# A nanobody against the molybdopterin synthase sulfur carrier subunit

The most distinctive residue of this site is the glycine that ends the chain. In the target, the molybdopterin synthase sulfur carrier subunit from Pseudomonadota, it carries sulfur for molybdenum cofactor synthesis.

Target sequence: MTITVKFFASLREQVGKSEVQIESSDSLTVEQVWTKVCDNAPLPVHILMAVNKEYSKPDVLVQAGDEVAFFPPVTGG

Starting nanobody: DVQLVESGGGVVQPGGSLRLSCVASGYDISYSNVGWYRQAPGKEREKVAHIALFGPTDYADSAKGRFTISRDESKNTVYLQMNSLRPEDTAAYYCRAYFLEDLEAYWGQGTLVTVSS

Backbone model:
């Protein structure tokens, strides 16, 4: 059972990956998901996130089967 | 390779309806901003409807109440439902998608809508 984590735009280069599956039997916050995938690096203040294709926040809980996305602010249109 | 393909255009009488489709390949339409634009002969291309990342919609004044943009993520498709069509809606209709994948915009080839008596 996995959480799918996706990185978009410049974050893919900064993190070195576009998608990761993480195994977890317990719920994690979105911030904990970031920490787990990004070698304990802090979540940058300006980075946006989504859970299951809806805007989200660092303290929201996710579990196996959920999709978490991280991306910088976008202005295009 | 990223591609957008519009379909659903045709000839219809005033008061009629059409549903346009914009099918994306190469990238996930769920992680994009998508707009429908139209261009009548001799006129500038104009935005008609827009669906933003994760769902908010916006419409030109000429389309409000008659047109509805929607996204079907399972088919990687964005639709424009056009109701109560008028002769002034006659134009080539184009979809434009801006994808998070590469922060680039892509255009389809267009589909022709003719509304005539």
């Amino acid at each position: 059972m996995t959480i799918t984590v996706k990185f978009f735009a410049s974050l893919r280069e900064q993190v070195g990956k576009s998608e990761v599956q993480i195994e977890s039997s317990d719920s994690l916050t979105v911030e904990q998901v970031w920490t787990k995938v990004c070698d304990n690096a802090p979540l940058p203040v300006h980075i946006l996130m989504a859970v299951n294709k809806e805007y989200s926040k660092p303290d929201v809980l996710v579990q196996a089967g959920d999709e978490v996305a991280f991306f910088p602010p976008v202005t295009g249109g | 390779d990223v591609q957008l393909v519009e379909s659903g255009g045709g000839v219809v009488q005033p008061g009629g309806s059409l549903r346009l489709s914009c099918v994306a390949s190469g990238y996930d339409i769920s992680y994009s901003n998508v707009g429908w634009y139209r261009q009548a002969p001799g006129k500038e291309r104009e935005k008609v409807a827009h669906i933003a990342l994760f769902g908010p919609t916006d419409y030109a004044d000429s389309a409000k109440g008659r047109f509805t943009i929607s996204r079907d993520e399972s088919k990687n498709t964005v639709y424009l439902q056009m109701n109560s069509l008028r002769p002034e809606d006659t134009a080539a209709y184009y979809c434009r998608a801006y994808f998070l994948e590469d922060l680039e915009a892509y255009w389809g080839q267009g589909t022709l809508v003719t509304v005539s008596s």

Numbering runs sequentially along each chain, without an antibody scheme. All structures, and the effects of all swaps, are computed rather than measured.

The site comprises the target's tail, P72 to G77, a strand surface bearing F8, A50, E67, A69 and F71, a loop from K53 to Y55, and A9 and R12. Every swap is made in the binder, starting from the best sequence so far, the working design.

## 1. F54→R + Y98→K + L100→I

Binder F54, in CDR2, rests against target A50, K53, E54, Y55 and F71. In CDR3, Y98 covers target G76 and G77, while L100 touches target F8, F71 and V74 and shares a backbone hydrogen bond with A9.

What these swaps do is reduce predicted binding, so the starting sequence stays. No reliable pose emerges; trading two aromatic rings for flexible cations may sacrifice packing.

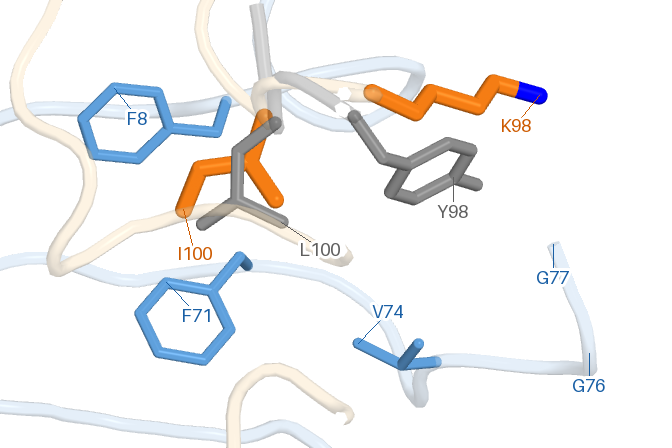
L100→I and Y98→K, with old side chains gray, new ones orange, and target F8, F71, V74, G76 and G77 blue. Here and below, any dashes link polar atoms that lie close in one sampled model; the text follows the consensus of the predictions, so the two can differ.

## 2. F54→L + Y98→L + L100→F

The same positions, facing the target's loop, tail and strands, now receive nonpolar side chains. According to the model, this likely diminishes binding, and the swaps are dropped. The binder's placement is uncertain, but hydrophobicity alone seems insufficient.

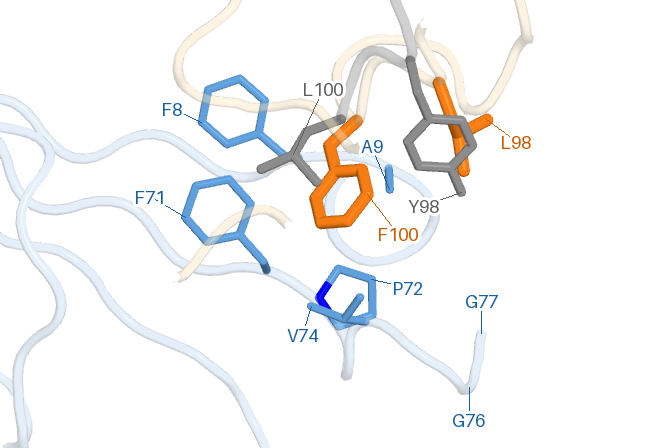
L100→F and Y98→L beside target F8, F71, V74, G76 and G77.

## 3. N33→D + L103→M + E104→R

Consider binder N33 in CDR1, which hydrogen-bonds to the target's G76 backbone and touches G77. In CDR3, L103 meets target A9, and E104 has no lasting partner. With the swaps, predicted affinity is raised, and this becomes the working design.

M103 reaches target P72 and V74 as well as A9, plausibly because methionine is longer and more flexible. Binder E101 gains a backbone bond to target A9. Neither D33 nor R104 holds a contact, and binder H50 and L100 release target G77 and V74, respectively. No single swap can be credited.

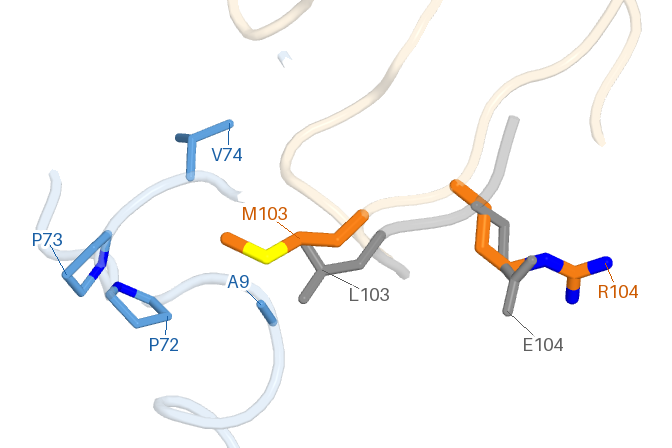
L103→M and E104→R with target A9, P72, P73 and V74.

## 4. L53→H + L100→I + E101→Q

Binder L53, in CDR2, lies against target Y55 and F71, and L100 against target F8 and F71. Binder E101, in CDR3, makes backbone hydrogen bonds with target A9 and R12, plus a salt bridge to R12. If these swaps were made, binding would be expected to improve, and all three are carried forward.

H53 both touches and hydrogen-bonds to target Y55, a pairing suited to two polar rings. I100 adds target V74. Q101 gives up the salt bridge, keeps the backbone bonds and meets target F8. Binder D28 replaces binder E73 as the salt-bridge partner of target K53. Any of these may contribute.

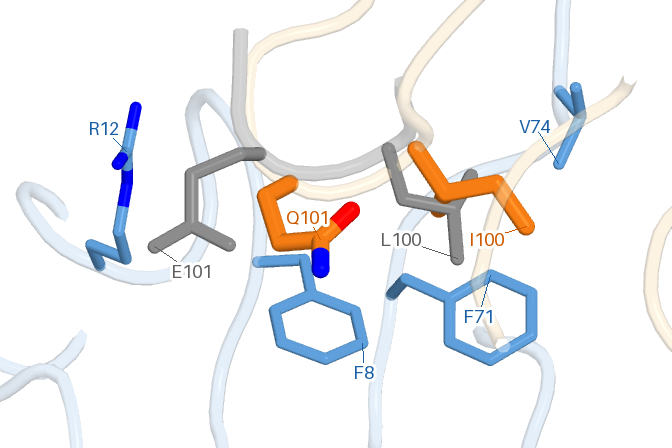
L100→I and E101→Q beside target F8, R12, F71 and V74.

## 5. Y31→L + R96→N

Binder Y31, in CDR1, spans target F8, K53, E67 and A69, hydrogen-bonding to E67. Binder R96, in CDR3, bonds to the target's G77 backbone.

Of the two sequences, the working design is predicted to be the far better binder. The variant has no dependable pose. Leucine lacks tyrosine's hydroxyl, and asparagine may be too short to reach the tail.

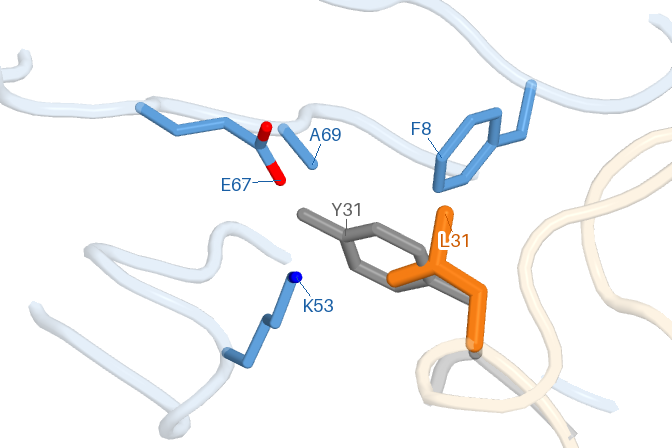
Y31→L laid onto the earlier pose, with target F8, K53, E67 and A69.

## 6. Y98→E + I100→L + Q101→E

Binder Y98 covers the target's terminal glycines, I100 meets target F8, F71 and V74, and Q101 engages target F8, A9 and R12. The computed effect is a sharp drop in binding, and nothing is kept.

E98 leaves the tail, and binder M103 loses target P72 and V74. L100 trades target V74 for a backbone bond to A9, which E101 loses. A carboxylate probably substitutes poorly for a ring lying against glycine backbone.

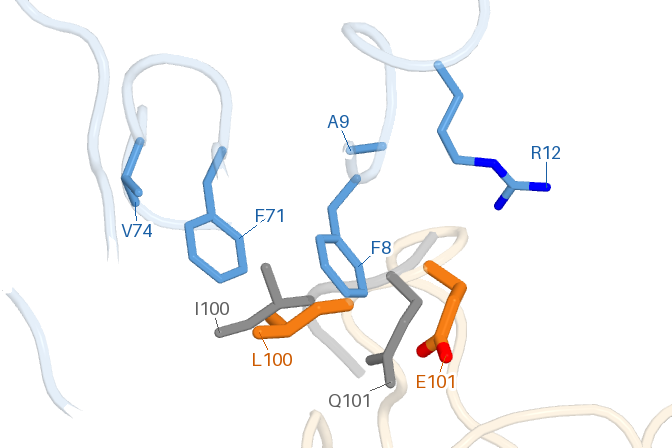
I100→L and Q101→E with target F8, A9, R12, F71 and V74.

## 7. D28→Q + F54→Y

Binder D28, in CDR1, pairs with target K53 but lies near the like-charged E67. Binder F54 sits between the target's loop and strands.

From what the model says, these swaps likely diminish binding greatly, and both are discarded. Without a trustworthy pose, the missing charge and a possibly crowded hydroxyl remain equally plausible causes.

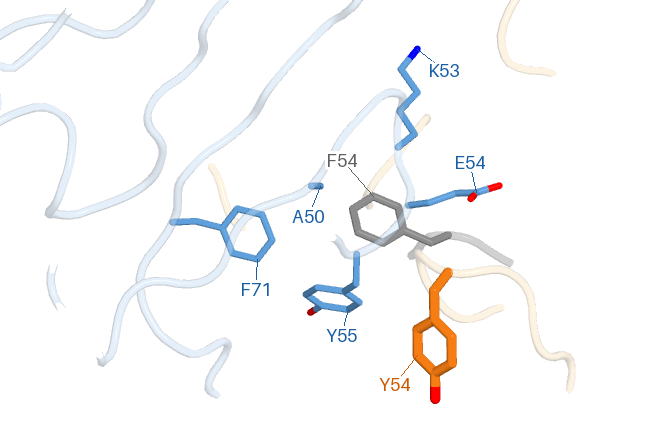
F54→Y laid onto the earlier pose, among target A50, K53, E54, Y55 and F71.

## 8. H53→L + I100→F + Q101→E

Consider binder H53, bonded to target Y55, along with binder I100 and Q101, both against target F8. Relative to the working design, which stays, the variant's predicted affinity is much lower.

Its contacts cannot be assigned. Leucine cannot make histidine's hydrogen bond, and phenylalanine may be too bulky beside the target's rings.

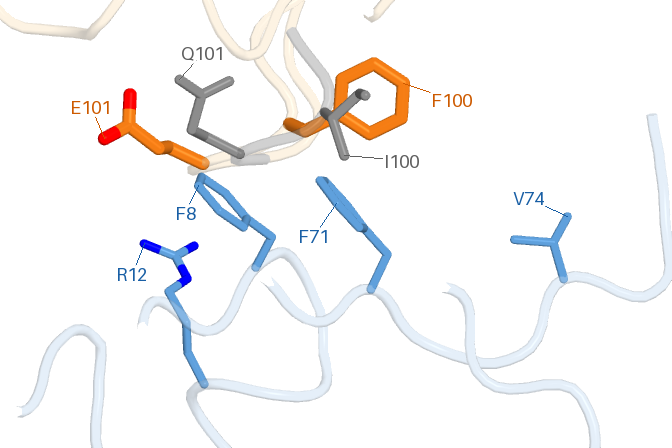
I100→F and Q101→E near target F8, R12, F71 and V74.

## 9. D28→S + Y31→N + M103→D

Binder D28 and Y31 both engage target K53, while M103 lies on target A9, P72 and V74. With these swaps, binding would be expected to suffer badly, so none is retained.

The model settles on no clear arrangement. The likely costs are a lost salt bridge, a lost ring and a charge facing nonpolar surface.

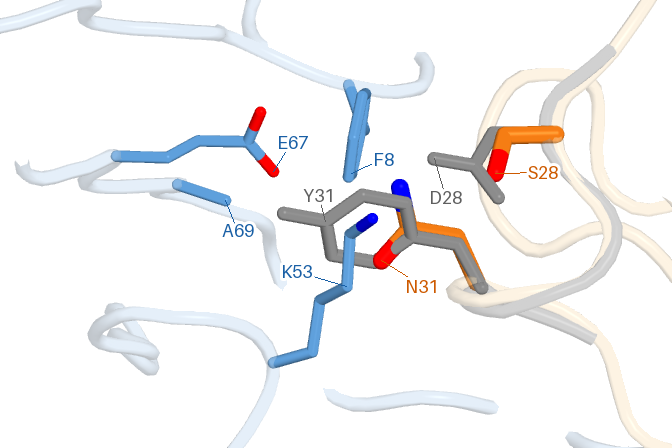
Y31→N and D28→S laid onto the earlier pose, with target F8, K53, E67 and A69.

## 10. S30→D + Y31→W + F54→S

Binder S30, in CDR1, touches target K53, as do the binder's Y31 and F54 rings. Between this variant and the working design, the prediction strongly favors the working design.

The new pose is unreliable. Tryptophan may not fit tyrosine's place, and serine would leave much of phenylalanine's space empty.

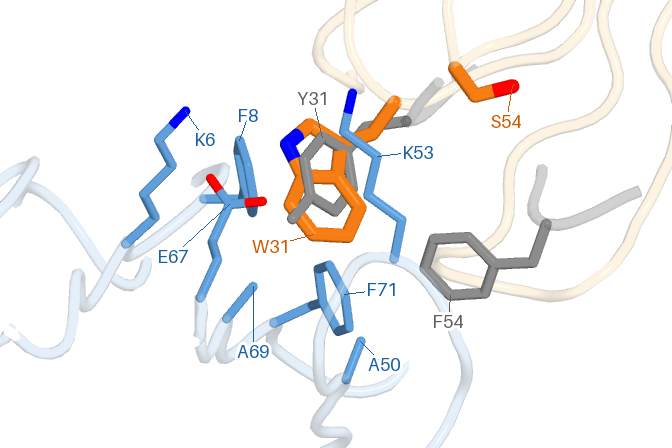
Y31→W and F54→S with target K6, F8, A50, K53, E67, A69 and F71.

## 11. S30→G + I100→L

Binder S30 leans on target K53, and I100 on target F8, F71 and V74. What this pair does is boost predicted binding greatly, and it enters the working design.

L100 keeps the same partners. G30 only grazes target K53, while the binder's framework residue E73 now packs against that lysine and forms a salt bridge. Glycine may provide room or backbone freedom for this pairing, though leucine may also fit better.

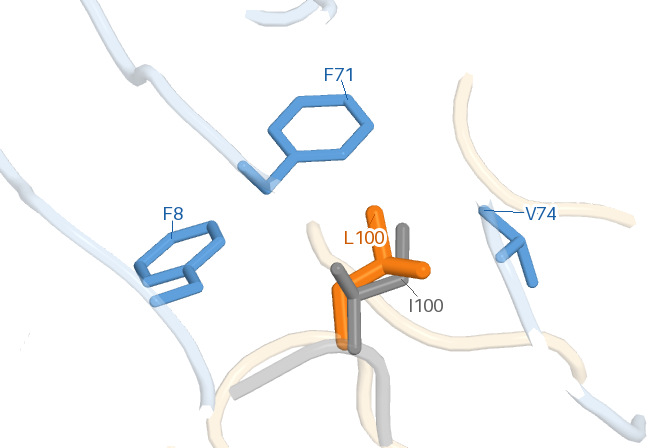
I100→L against target F8, F71 and V74.

## 12. H53→L + F54→Y + R96→H

Binder H53 and F54 both touch target Y55, and R96 bonds to the target's G77 backbone. The model indicates that the swaps likely weaken binding severely, and they are set aside.

No credible pose results. Lost hydrogen bonds could be responsible, as could F54→Y, which is shared with design 7.

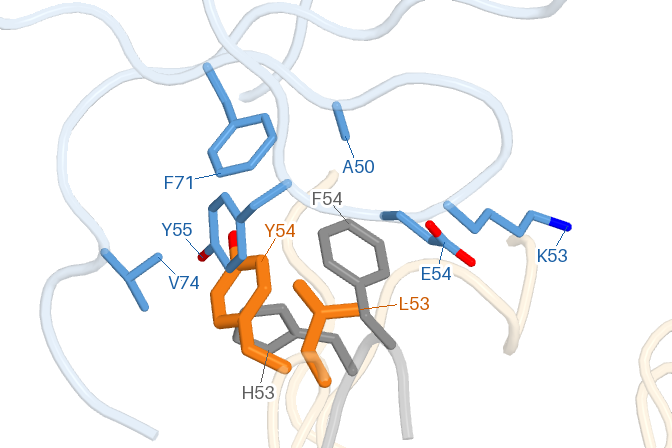
F54→Y and H53→L laid onto the earlier pose, with target A50, K53, E54, Y55 and F71.

## 13. G30→S + Y98→D

Consider binder G30, which brushes target K53, and Y98, which now covers target V74, G76 and G77 and hydrogen-bonds to the T75 backbone. Swapping them lowers modelled affinity steeply, so the working design stands.

S30 touches target K53 again, but binder E73 stops packing there. D98 holds no contact, and binder R96 loses its bond to target G77. An acid may be repelled by the target's terminal carboxylate.

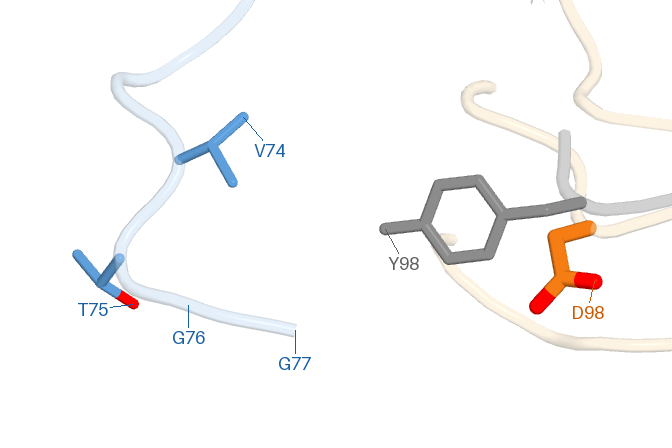
Y98→D beside target V74, T75, G76 and G77.

## 14. G30→S + L100→M + Q101→E

Binder G30 skims target K53, L100 meets target F8, F71 and V74, and Q101 engages target F8, A9 and R12. Were these swaps made, predicted binding would be heavily compromised, and they are not adopted.

S30 hydrogen-bonds to target K53, which loses its salt bridge with binder D28 and its packing with binder E73. M100 retains only target F71, while E101 preserves glutamine's contacts. Thinner packing and the disturbed lysine probably outweigh the new bond.

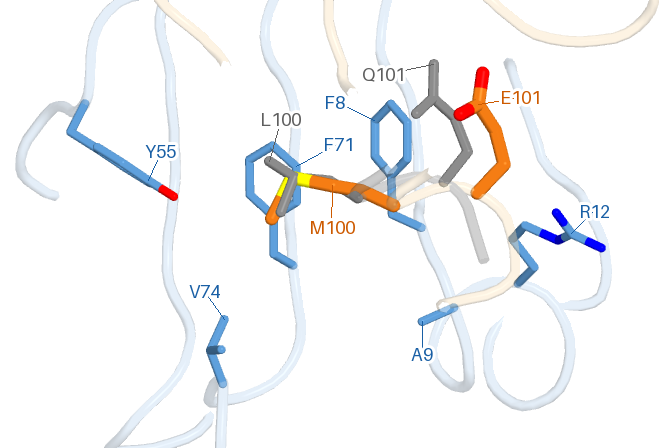
L100→M and Q101→E with target F8, A9, R12, F71 and V74.

## 15. D28→P + D33→R + L100→I

Binder D28 pairs with target K53, D33 scarcely reaches target G77, and L100 sits on target F8, F71 and V74. Of the two sequences, the far better predicted binder remains the working design.

The variant cannot be placed confidently. Isoleucine is accommodated in design 4, so suspicion leans toward rigid, uncharged proline or bulky arginine.

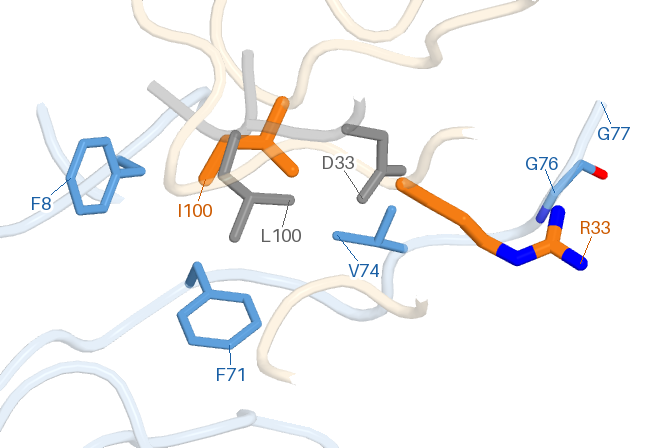
L100→I and D33→R near target F8, F71, V74, G76 and G77.

## 16. F54→S + L100→F

Binder F54 and L100 share target F71 as a partner. In the calculation, these swaps cut binding sharply, and both are rejected. No firm pose is found, but a ring added at one position evidently fails to replace the ring removed at the other.

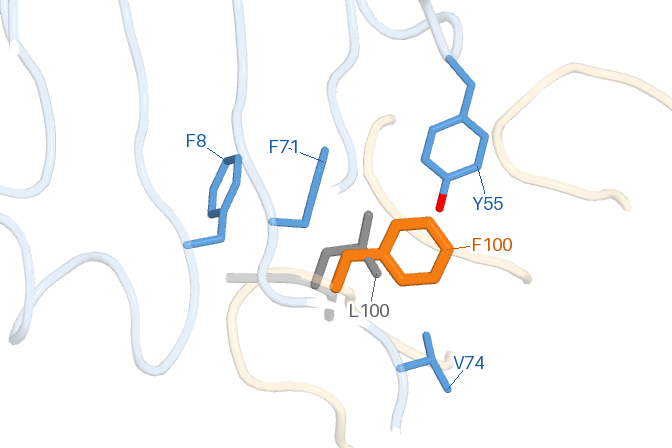
L100→F with target F8, Y55, F71 and V74.

## 17. F54→N + Y98→H

Binder F54 nestles against the target's loop, and Y98 lines its tail. By the model's account, the swaps likely reduce binding substantially, and neither is kept. The geometry is unresolved, though both replacements are smaller and more polar and presumably cover less surface.

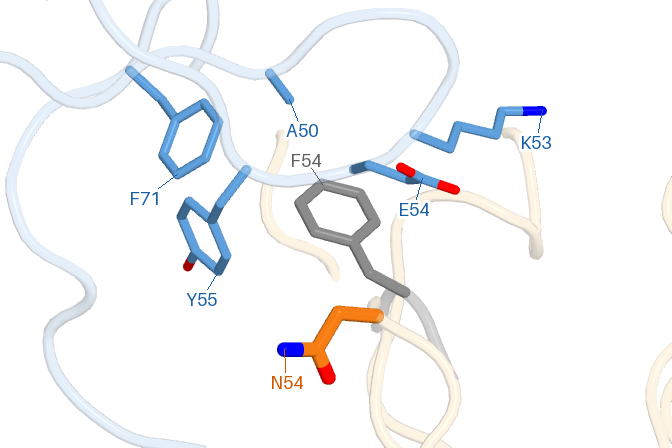
F54→N laid onto the earlier pose, among target A50, K53, E54, Y55 and F71.

## 18. Y98→E + Q101→E + M103→G

Consider binder Y98 on the target's tail, Q101 beside target F8, A9 and R12, and M103 on target A9, P72 and V74. With all three swapped, predicted affinity falls far below the working design's.

E98 only brushes target T75 and G77, G103 has no stable partner, and binder R96 loses its hydrogen bond. E101 keeps the existing contacts, which points to a loosened hold on the tail.

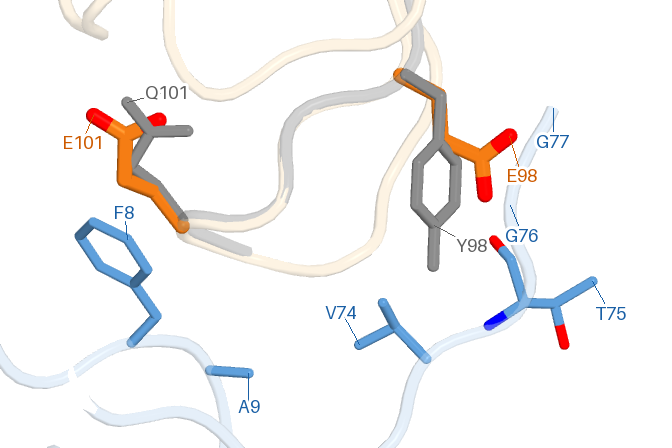
Q101→E and Y98→E with target F8, A9 and V74 to G77.

## What the target wants

The best design overall is design 11: DVQLVESGGGVVQPGGSLRLSCVASGYDIGYSDVGWYRQAPGKEREKVAHIAHFGPTDYADSAKGRFTISRDESKNTVYLQMNSLRPEDTAAYYCRAYFLQDMRAYWGQGTLVTVSS

It carries S30→G + N33→D + L53→H + E101→Q + L103→M + E104→R, with position 100 back at leucine. Its interface is modelled with confidence, and it is predicted to bind far better than the starting nanobody.

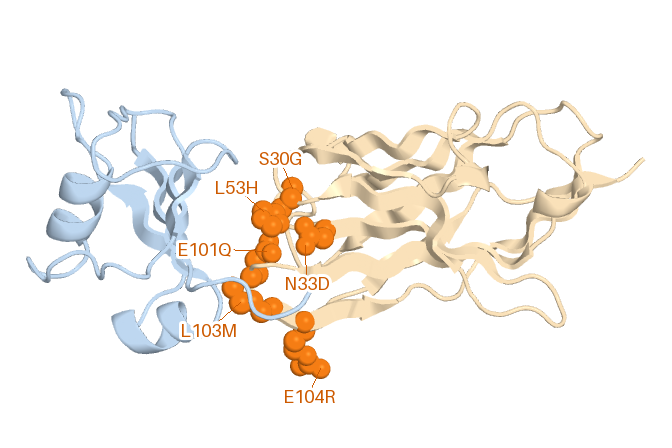
The final complex, with the target pale blue, the binder pale orange and side chains that differ from the start as orange spheres.

Because the swaps always come in groups, each positional preference is an inference. The predictions favor three aromatic anchors on the binder: Y31 across target F8 and E67, F54 between the target's loop and F71, and Y98 along the tail. Between them, they favor a branched aliphatic residue at binder position 100 and a long nonpolar one, methionine, at 103.

Around this core, the favored design offers target K53 two acids, D28 and E73, with glycine nearby at position 30. Binder H53 hydrogen-bonds to target Y55, and binder R96 to target G77. Binder Q101 holds target A9 and R12 through backbone bonds, without needing a salt bridge.

The predictions disfavor designs that replace an anchor, even with another ring, put an acid at binder position 98 or 103, place phenylalanine or methionine at 100, or remove the charge at 28 or 96.